A nanobody against a DUF4873 domain

The surface in question belongs to a DUF4873 domain-containing protein from Yinghuangia seranimata. It is formed by beta strands and adjoining loops, and it mixes small and hydrophobic residues with acidic and basic side chains.

Target sequence: MENYAGTATILAGGTSYPCTAELVAAEFGAGGTAEWGGRLSVEDPDTAWAVTDAADPHVRLDGGEGPFTVAEVEGDTVLRIVGAGPVPWRT

Starting nanobody: QVQLVESGGGLVQVGGSLRLSCVVSGSVSSLFFVGWYRQAPGKRREMVADIFGEDFPDYAGSVKGRFTISRDNAKKTSYLQMNNVKPEDTGVYYCRLLSRNDYWGQGTQVTVSS

Modelled complex:
Amino acid sequence: MENYAGTATILAGGTSYPCTAELVAAEFGAGGTAEWGGRLSVEDPDTAWAVTDAADPHVRLDGGEGPFTVAEVEGDTVLRIVGAGPVPWRT
Amino acid sequence: QVQLVESGGGLVQVGGSLRLSCVVSGSVSSLFFVGWYRQAPGKRREMVADIFGEDFPDYAGSVKGRFTISRDNAKKTSYLQMNNVKPEDTGVYYCRLLSRNDYWGQGTQVTVSS
Repeated sequence: MENYAGTATILAGGTSYPCTAELVAAEFGAGGTAEWGGRLSVEDPDTAWAVTDAADPHVRLDGGEGPFTVAEVEGDTVLRIVGAGPVPWRT
Repeated sequence: QVQLVESGGGLVQVGGSLRLSCVVSGSVSSLFFVGWYRQAPGKRREMVADIFGEDFPDYAGSVKGRFTISRDNAKKTSYLQMNNVKPEDTGVYYCRLLSRNDYWGQGTQVTVSS
């Protein structure tokens, strides 16, 4: 299992929000592309709502940046996300 | 065309067991996120269980220890094993697949009777 754990930045609605990322990447299916996702922890519920409401949120990591979709909000401040495109910490 | 088809719902007695299946047909790249949700009459649809990548499954507090979610990527199928069912488990159960797109099944009714 490949993962990323550390500080990160959510880019949503033209605003940057600090977060903590706990992300994993895995390959699924026969010869399928890698998928990635996990948890982004934000500082407060208003930030979680703003990110959920944004049209094209991205997460910026120490090795790159990628778009994501919010699958669930756990508690008020943890976003469960599914990423799109290449795994952003693989460069 | 991608379709999610739930099966295995029906009538079950309190304390009994039931196994739900969700078969994904059509072309999808992965089953990275698979989940089961339920909706009781008059309530919002709520998460029951999900599998996210290769992590351990997550469960709603109300079903933890009684329900088990599993996934067979080769068969493009997810399962929800429901044990020791209670009246509050009554509802329509939906499977969900989230990858590049967000797919939902049509739902299967589970009714718990005493």

Residues are numbered sequentially along each chain, not by an antibody scheme, and every swap was made in the nanobody. All structures and binding effects here are predictions and may be mistaken. The starting sequence, which could not be placed reliably on the target, was the first working design.

The first step paired F33P in CDR1 with S99D in CDR3, where neither old residue had a known contact. The variant ranked worse and was dropped. It too lacked a dependable binding mode, so contacts could not explain the result.

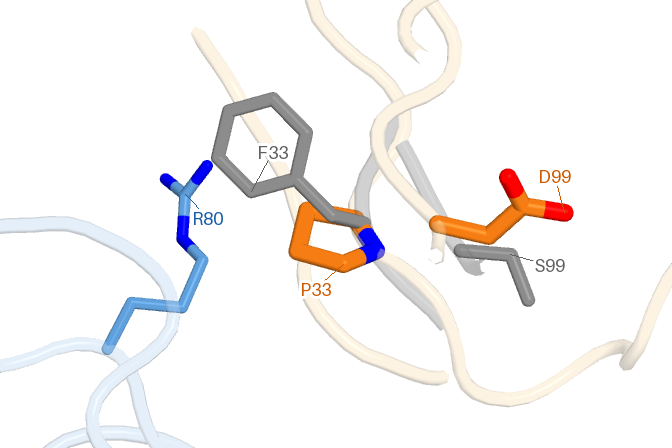
F33P and S99D near target Arg80, with the old binder laid onto the new pose, old side chains gray, new ones orange and target residues blue. The close-ups each come from a single predicted structure, whose polar contacts are dashed; the description keeps to bonds found in a majority of the models.

The next step tried F33Y alone, again with no known contacts for Phe33. It outperformed the start by a wide margin in silico and became the working design. A well-defined complex emerged, with Tyr33 against the target's Ala71 and Val82. The ring suited these small hydrophobic side chains, and the hydroxyl may have favored one orientation, although no hydrogen bond appeared to account for the gain.

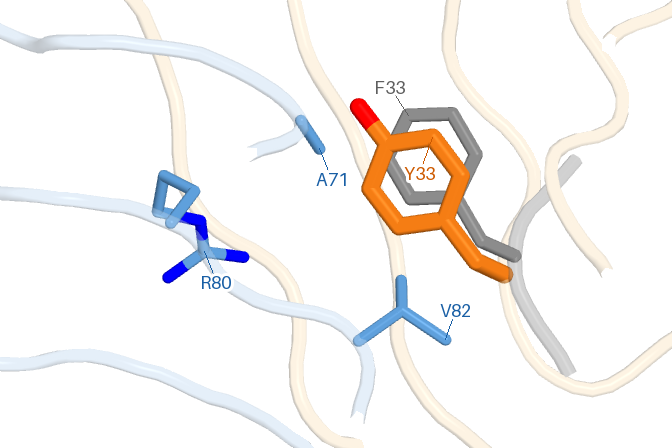
F33Y with target Ala71, Arg80 and Val82.

P57E and L98W followed. Pro57 in CDR2 had grazed the target's Arg39 and Arg80, while Leu98 in CDR3 had rested on its Ala71 and Val82. The pair was computed to be strongly unfavorable. No reliable placement remained, perhaps because tryptophan was too bulky for the space beside Tyr33.

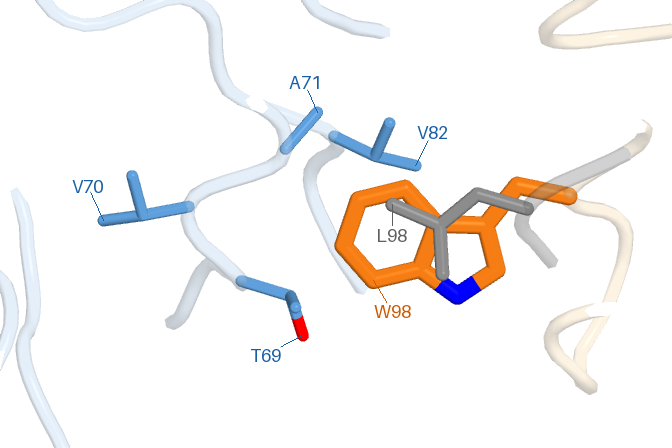
L98W laid onto the earlier pose, with target Thr69, Val70, Ala71 and Val82.

Then came S30L and R96Y. Ser30 in CDR1 had lain against the target's Glu35, and Arg96 in CDR3 had hydrogen-bonded to the backbone of its Ala71. This variant ranked far worse, and its position became uncertain. Both swaps made polar contact sites more hydrophobic, so either could have been responsible.

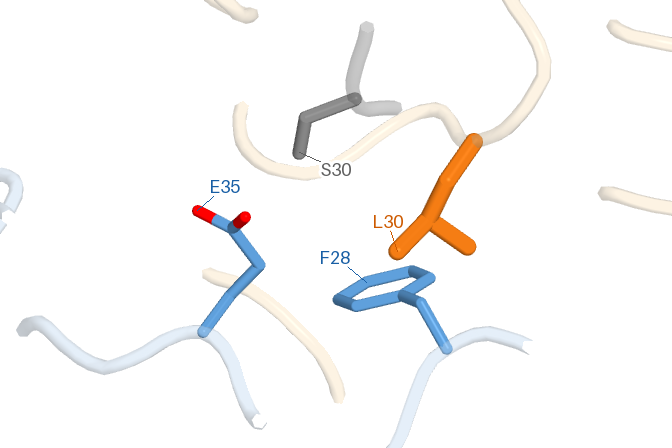
S30L laid onto the earlier pose, with target Phe28 and Glu35.

Another step combined E54R, F56R and L98F. In CDR2, Glu54 had brushed the target's Met1, and Phe56 had covered its Glu22, Val24 and Gly38; Leu98 had met its Ala71 and Val82. The result badly underperformed in silico, with no settled binding mode. Arg56 would have brought a positive charge near target Arg39, and Phe98 may have been too large.

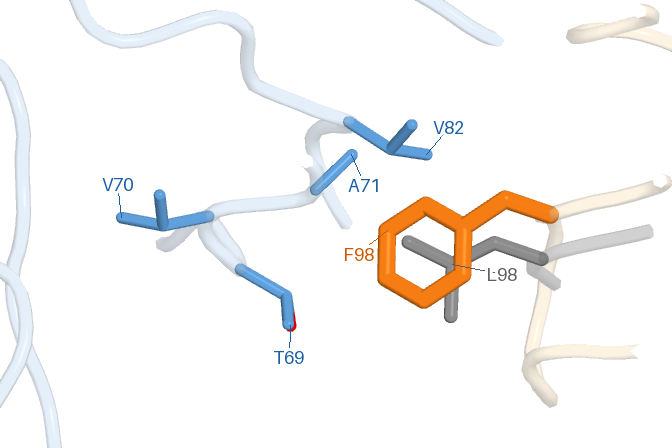
L98F with target Thr69, Val70, Ala71 and Val82.

F52A and D58S both altered CDR2. Phe52 had lain over the target's Gly37, Gly38, Arg80 and Ile81. Asp58 had formed salt bridges with its Arg39 and Arg80, while sitting near the like charge of its Glu74. The swaps were predicted to destabilize the complex greatly. The nanobody shifted, both new residues made only glancing contact, and Tyr33 left target Ala71. Glycines leave room for a partner's side chain, and alanine was probably too short to fill it.

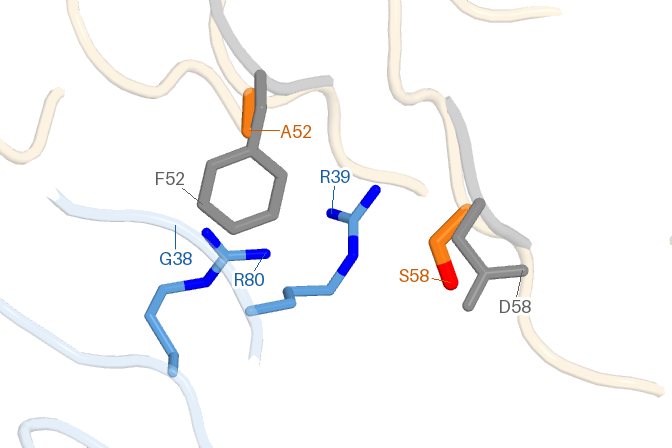
F52A and D58S with target Gly38, Arg39 and Arg80, the old binder laid onto the new pose.

S30R and F56Y replaced the serine beside target Glu35 and the ring over target Glu22, Val24 and Gly38. Together they ranked much worse. Arg30 reached the target's Phe28 and the backbone of its Glu27, while Tyr56 kept target Val24 and hydrogen-bonded to target Asn3. These new bonds may not have repaid the original contacts lost.

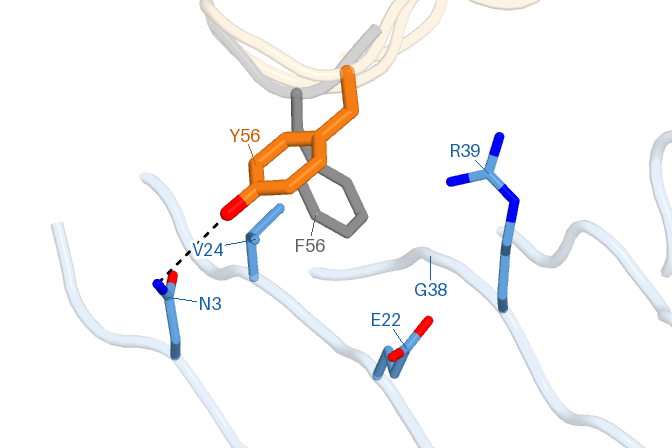
F56Y with target Asn3, Glu22, Val24, Gly38 and Arg39.

The following step made F32L, Y33T and Y59L. Phe32 in CDR1 had nestled among the target's Val24, Phe28, Glu35, Trp36 and Gly37. Tyr33 had covered its Ala71 and Val82, and Tyr59 in CDR2 had skimmed its Glu74. The computed effect was highly unfavorable. The complex lost definition, plausibly because the smaller CDR1 side chains covered too little surface.

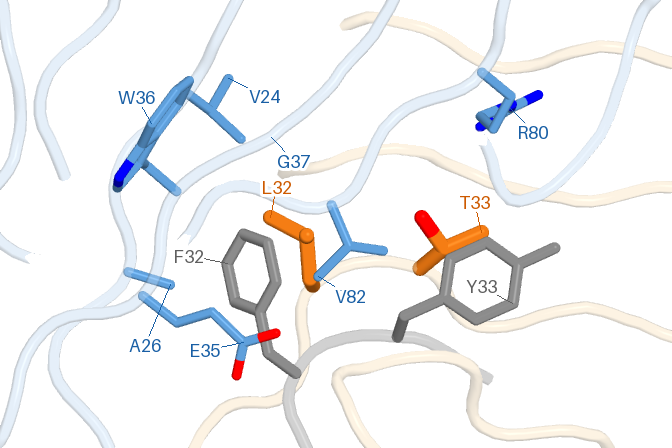
F32L and Y33T with target Val24, Ala26, Glu35, Trp36, Gly37, Arg80 and Val82.

F32S and F52P changed the rings that sat on either side of target Gly37. This design fell far below the working design in the ranking and could not be placed with confidence. Much hydrophobic surface was gone, and proline may also have distorted CDR2.

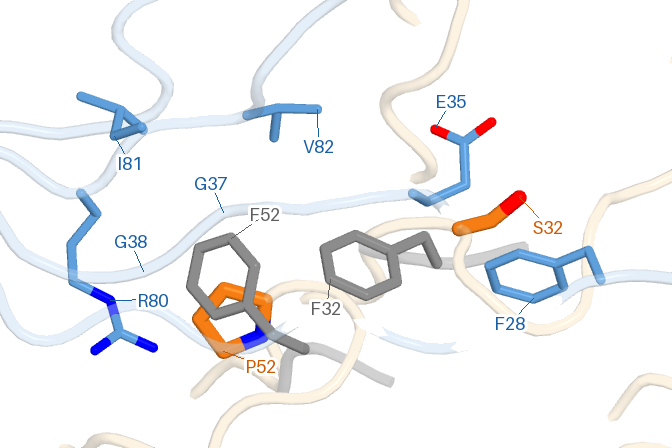
F52P and F32S laid onto the earlier pose, with target Phe28, Glu35, Gly37, Gly38, Arg80, Ile81 and Val82.

R96F, tried alone, replaced the arginine bonded to the backbone of target Ala71. It was predicted to destabilize the complex severely, and no clear binding mode survived. Phenylalanine can neither donate that hydrogen bond nor complement nearby target Glu72, which suggests that the arginine's polar tip mattered.

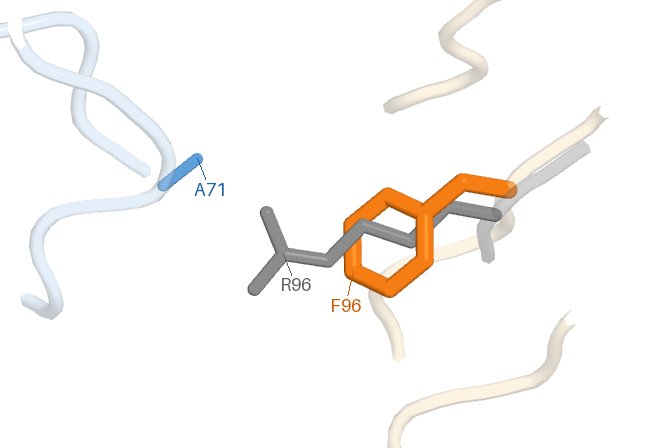
R96F with target Ala71.

Next were F32K, D50E and F56V. Phe32 and Phe56 had flanked target Val24, and Asp50 in CDR2 had formed a salt bridge with target Arg80. The variant underperformed heavily in silico. Its placement was unresolved; glutamate preserved the charge, so the lost rings were likelier causes, though not isolated ones.

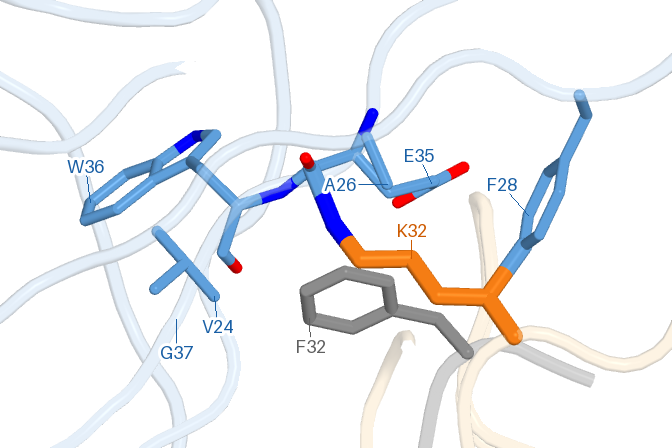
F32K with target Val24, Ala26, Phe28, Glu35, Trp36 and Gly37.

F32P and F52I, at the rings around target Gly37, came with N101G at an asparagine with no lasting contact. The combination ranked far worse. The nanobody moved, Pro32 only grazed target Glu35, and Ile52 lay on target Val24 and Gly38, away from Arg80. A new salt bridge from Arg96 to target Glu72 apparently could not offset the lost packing.

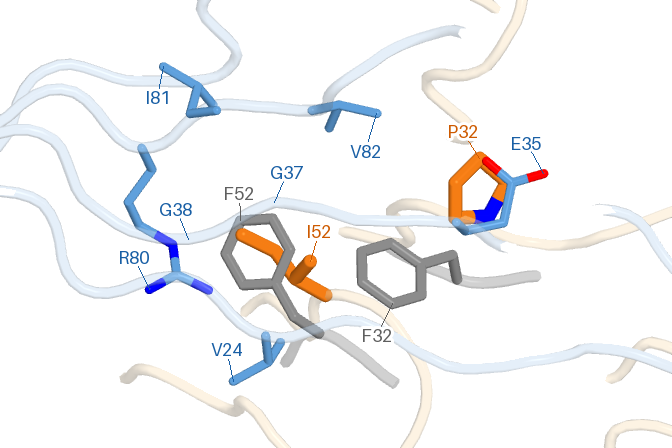
F52I and F32P with target Val24, Glu35, Gly37, Gly38, Arg80, Ile81 and Val82.

S30D changed only the serine beside target Glu35. It was computed to be unfavorable. Asp30 touched target Phe28 but brought its negative charge close to Glu35, and repulsion was the likely cost.

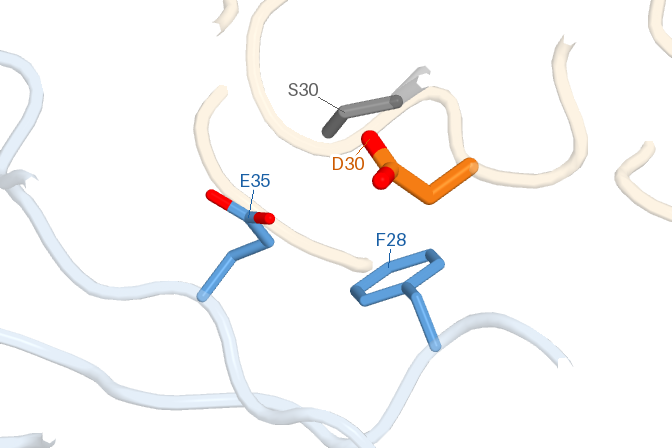
S30D with target Phe28 and Glu35.

A further step joined D50N, F52M and D58S. All the old residues had touched target Arg80, the aspartates through salt bridges, and Phe52 had also covered the target's glycines. The variant outperformed the working design in silico and replaced it. Asn50 hydrogen-bonded to target Glu74 and Arg80, Met52 kept the glycines covered, and Ser58 bonded to Glu74. Ser30 also gained a hydrogen bond to target Glu35. Relief of repulsion near Glu74 may have helped. Since D58S had fared poorly alongside F52A, any benefit seemed to depend on its neighbors, perhaps on a long side chain at 52.

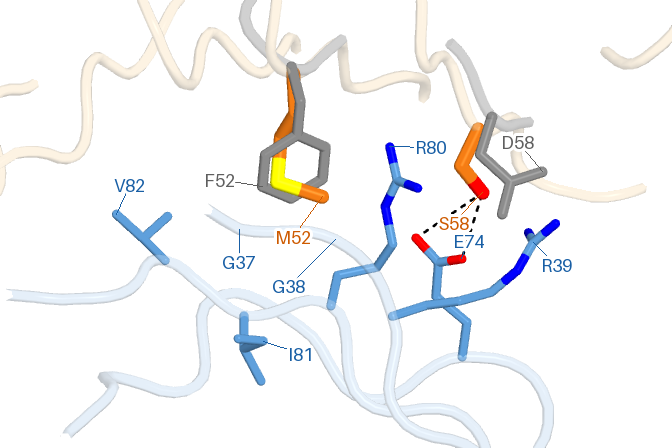
F52M and D58S with target Gly37, Gly38, Arg39, Glu74, Arg80, Ile81 and Val82.

F56V and L98I came next. Phe56 had spanned the target's Glu22, Val24, Gly38 and Arg39, its backbone bonded to target Arg80, while Leu98 still lay on target Ala71 and Val82. A large destabilization was predicted. Ile98 retained its partners and added target Thr69, but Val56 made no steady contact, pointing to the missing ring as the likelier cause.

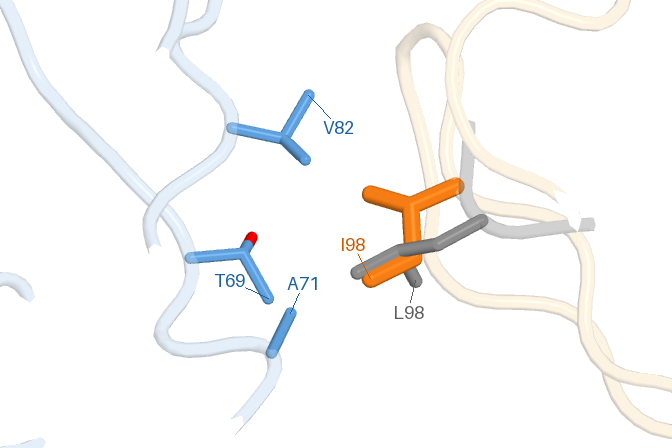
L98I with target Thr69, Ala71 and Val82.

F32V was then paired with S58Q. Phe32 had filled the site around target Trp36, now including Ala26, and Ser58 had bonded to target Glu74 while touching Arg80. The ranking was much worse, with no trustworthy placement. Valine probably underfilled its site, and glutamine may have been too long for the serine's bond.

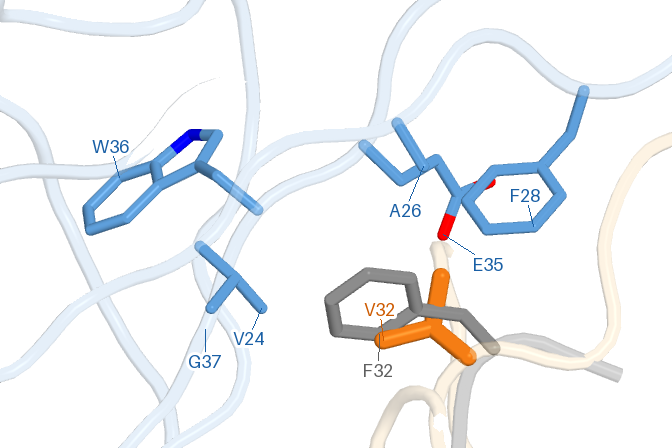
F32V with target Val24, Ala26, Phe28, Glu35, Trp36 and Gly37.

S30P and R96W replaced a serine touching target Phe28 and bonded to Glu35, and an arginine engaging the target's Ala71 backbone and Glu72. Computation found the pair very unfavorable. The binding mode became unclear, consistent with the loss of those polar links.

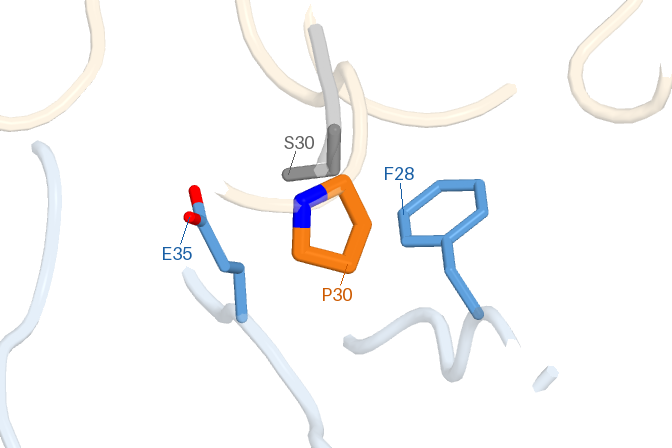
S30P with target Phe28 and Glu35.

N50D and P57I changed the asparagine bonded to target Glu74 and Arg80 and the proline that skimmed Arg80. This variant ranked better and became the working design. Asp50 regained its salt bridge to Arg80, while Ile57 only brushed target Arg39 and Arg80. Met52 now reached target Ile81, and Phe56 traded its backbone bond to Arg80 for packing against it. The restored charge pair or a loop freed from proline could explain the gain.

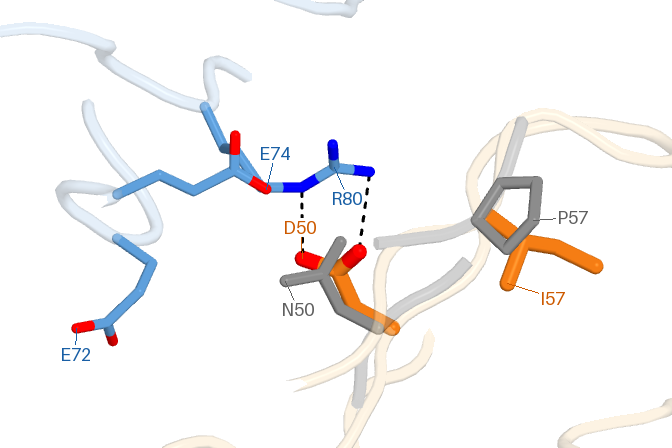
N50D and P57I with target Glu72, Glu74 and Arg80.

That design was the best overall, carrying F33Y, F52M, P57I and D58S. It ranked far better than the start and had a confidently predicted interface.

Final nanobody: QVQLVESGGGLVQVGGSLRLSCVVSGSVSSLFYVGWYRQAPGKRREMVADIMGEDFISYAGSVKGRFTISRDNAKKTSYLQMNNVKPEDTGVYYCRLLSRNDYWGQGTQVTVSS

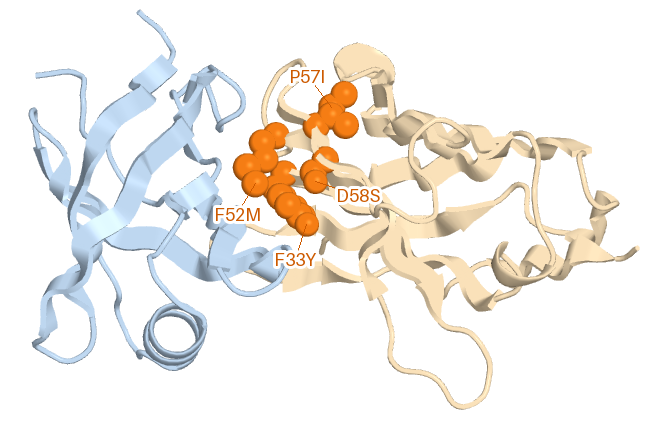
The final complex, with the target pale blue, the binder pale orange and side chains that differ from the start as orange spheres.

The predictions favor a binder that covers this target's small side chains and glycines with hydrophobic groups. That means Phe32 at the site around target Trp36, Tyr33 and Leu98 over target Ala71 and Val82, a long residue such as Met52 over target Gly37 and Gly38, and Phe56 beside target Val24. Tyr33 had the clearest individual support, since most other swaps came in groups.

Around this core, the predictions favor matched polar partners: Asp50 for target Arg80, small neutral Ser58 and Ser30 for target Glu74 and Glu35, and Arg96 for the backbone of target Ala71. They argue against an acid at binder position 30 or an aromatic at 96 and, less directly, against shrinking 32 or 56, cutting 52 down to alanine, or enlarging 98.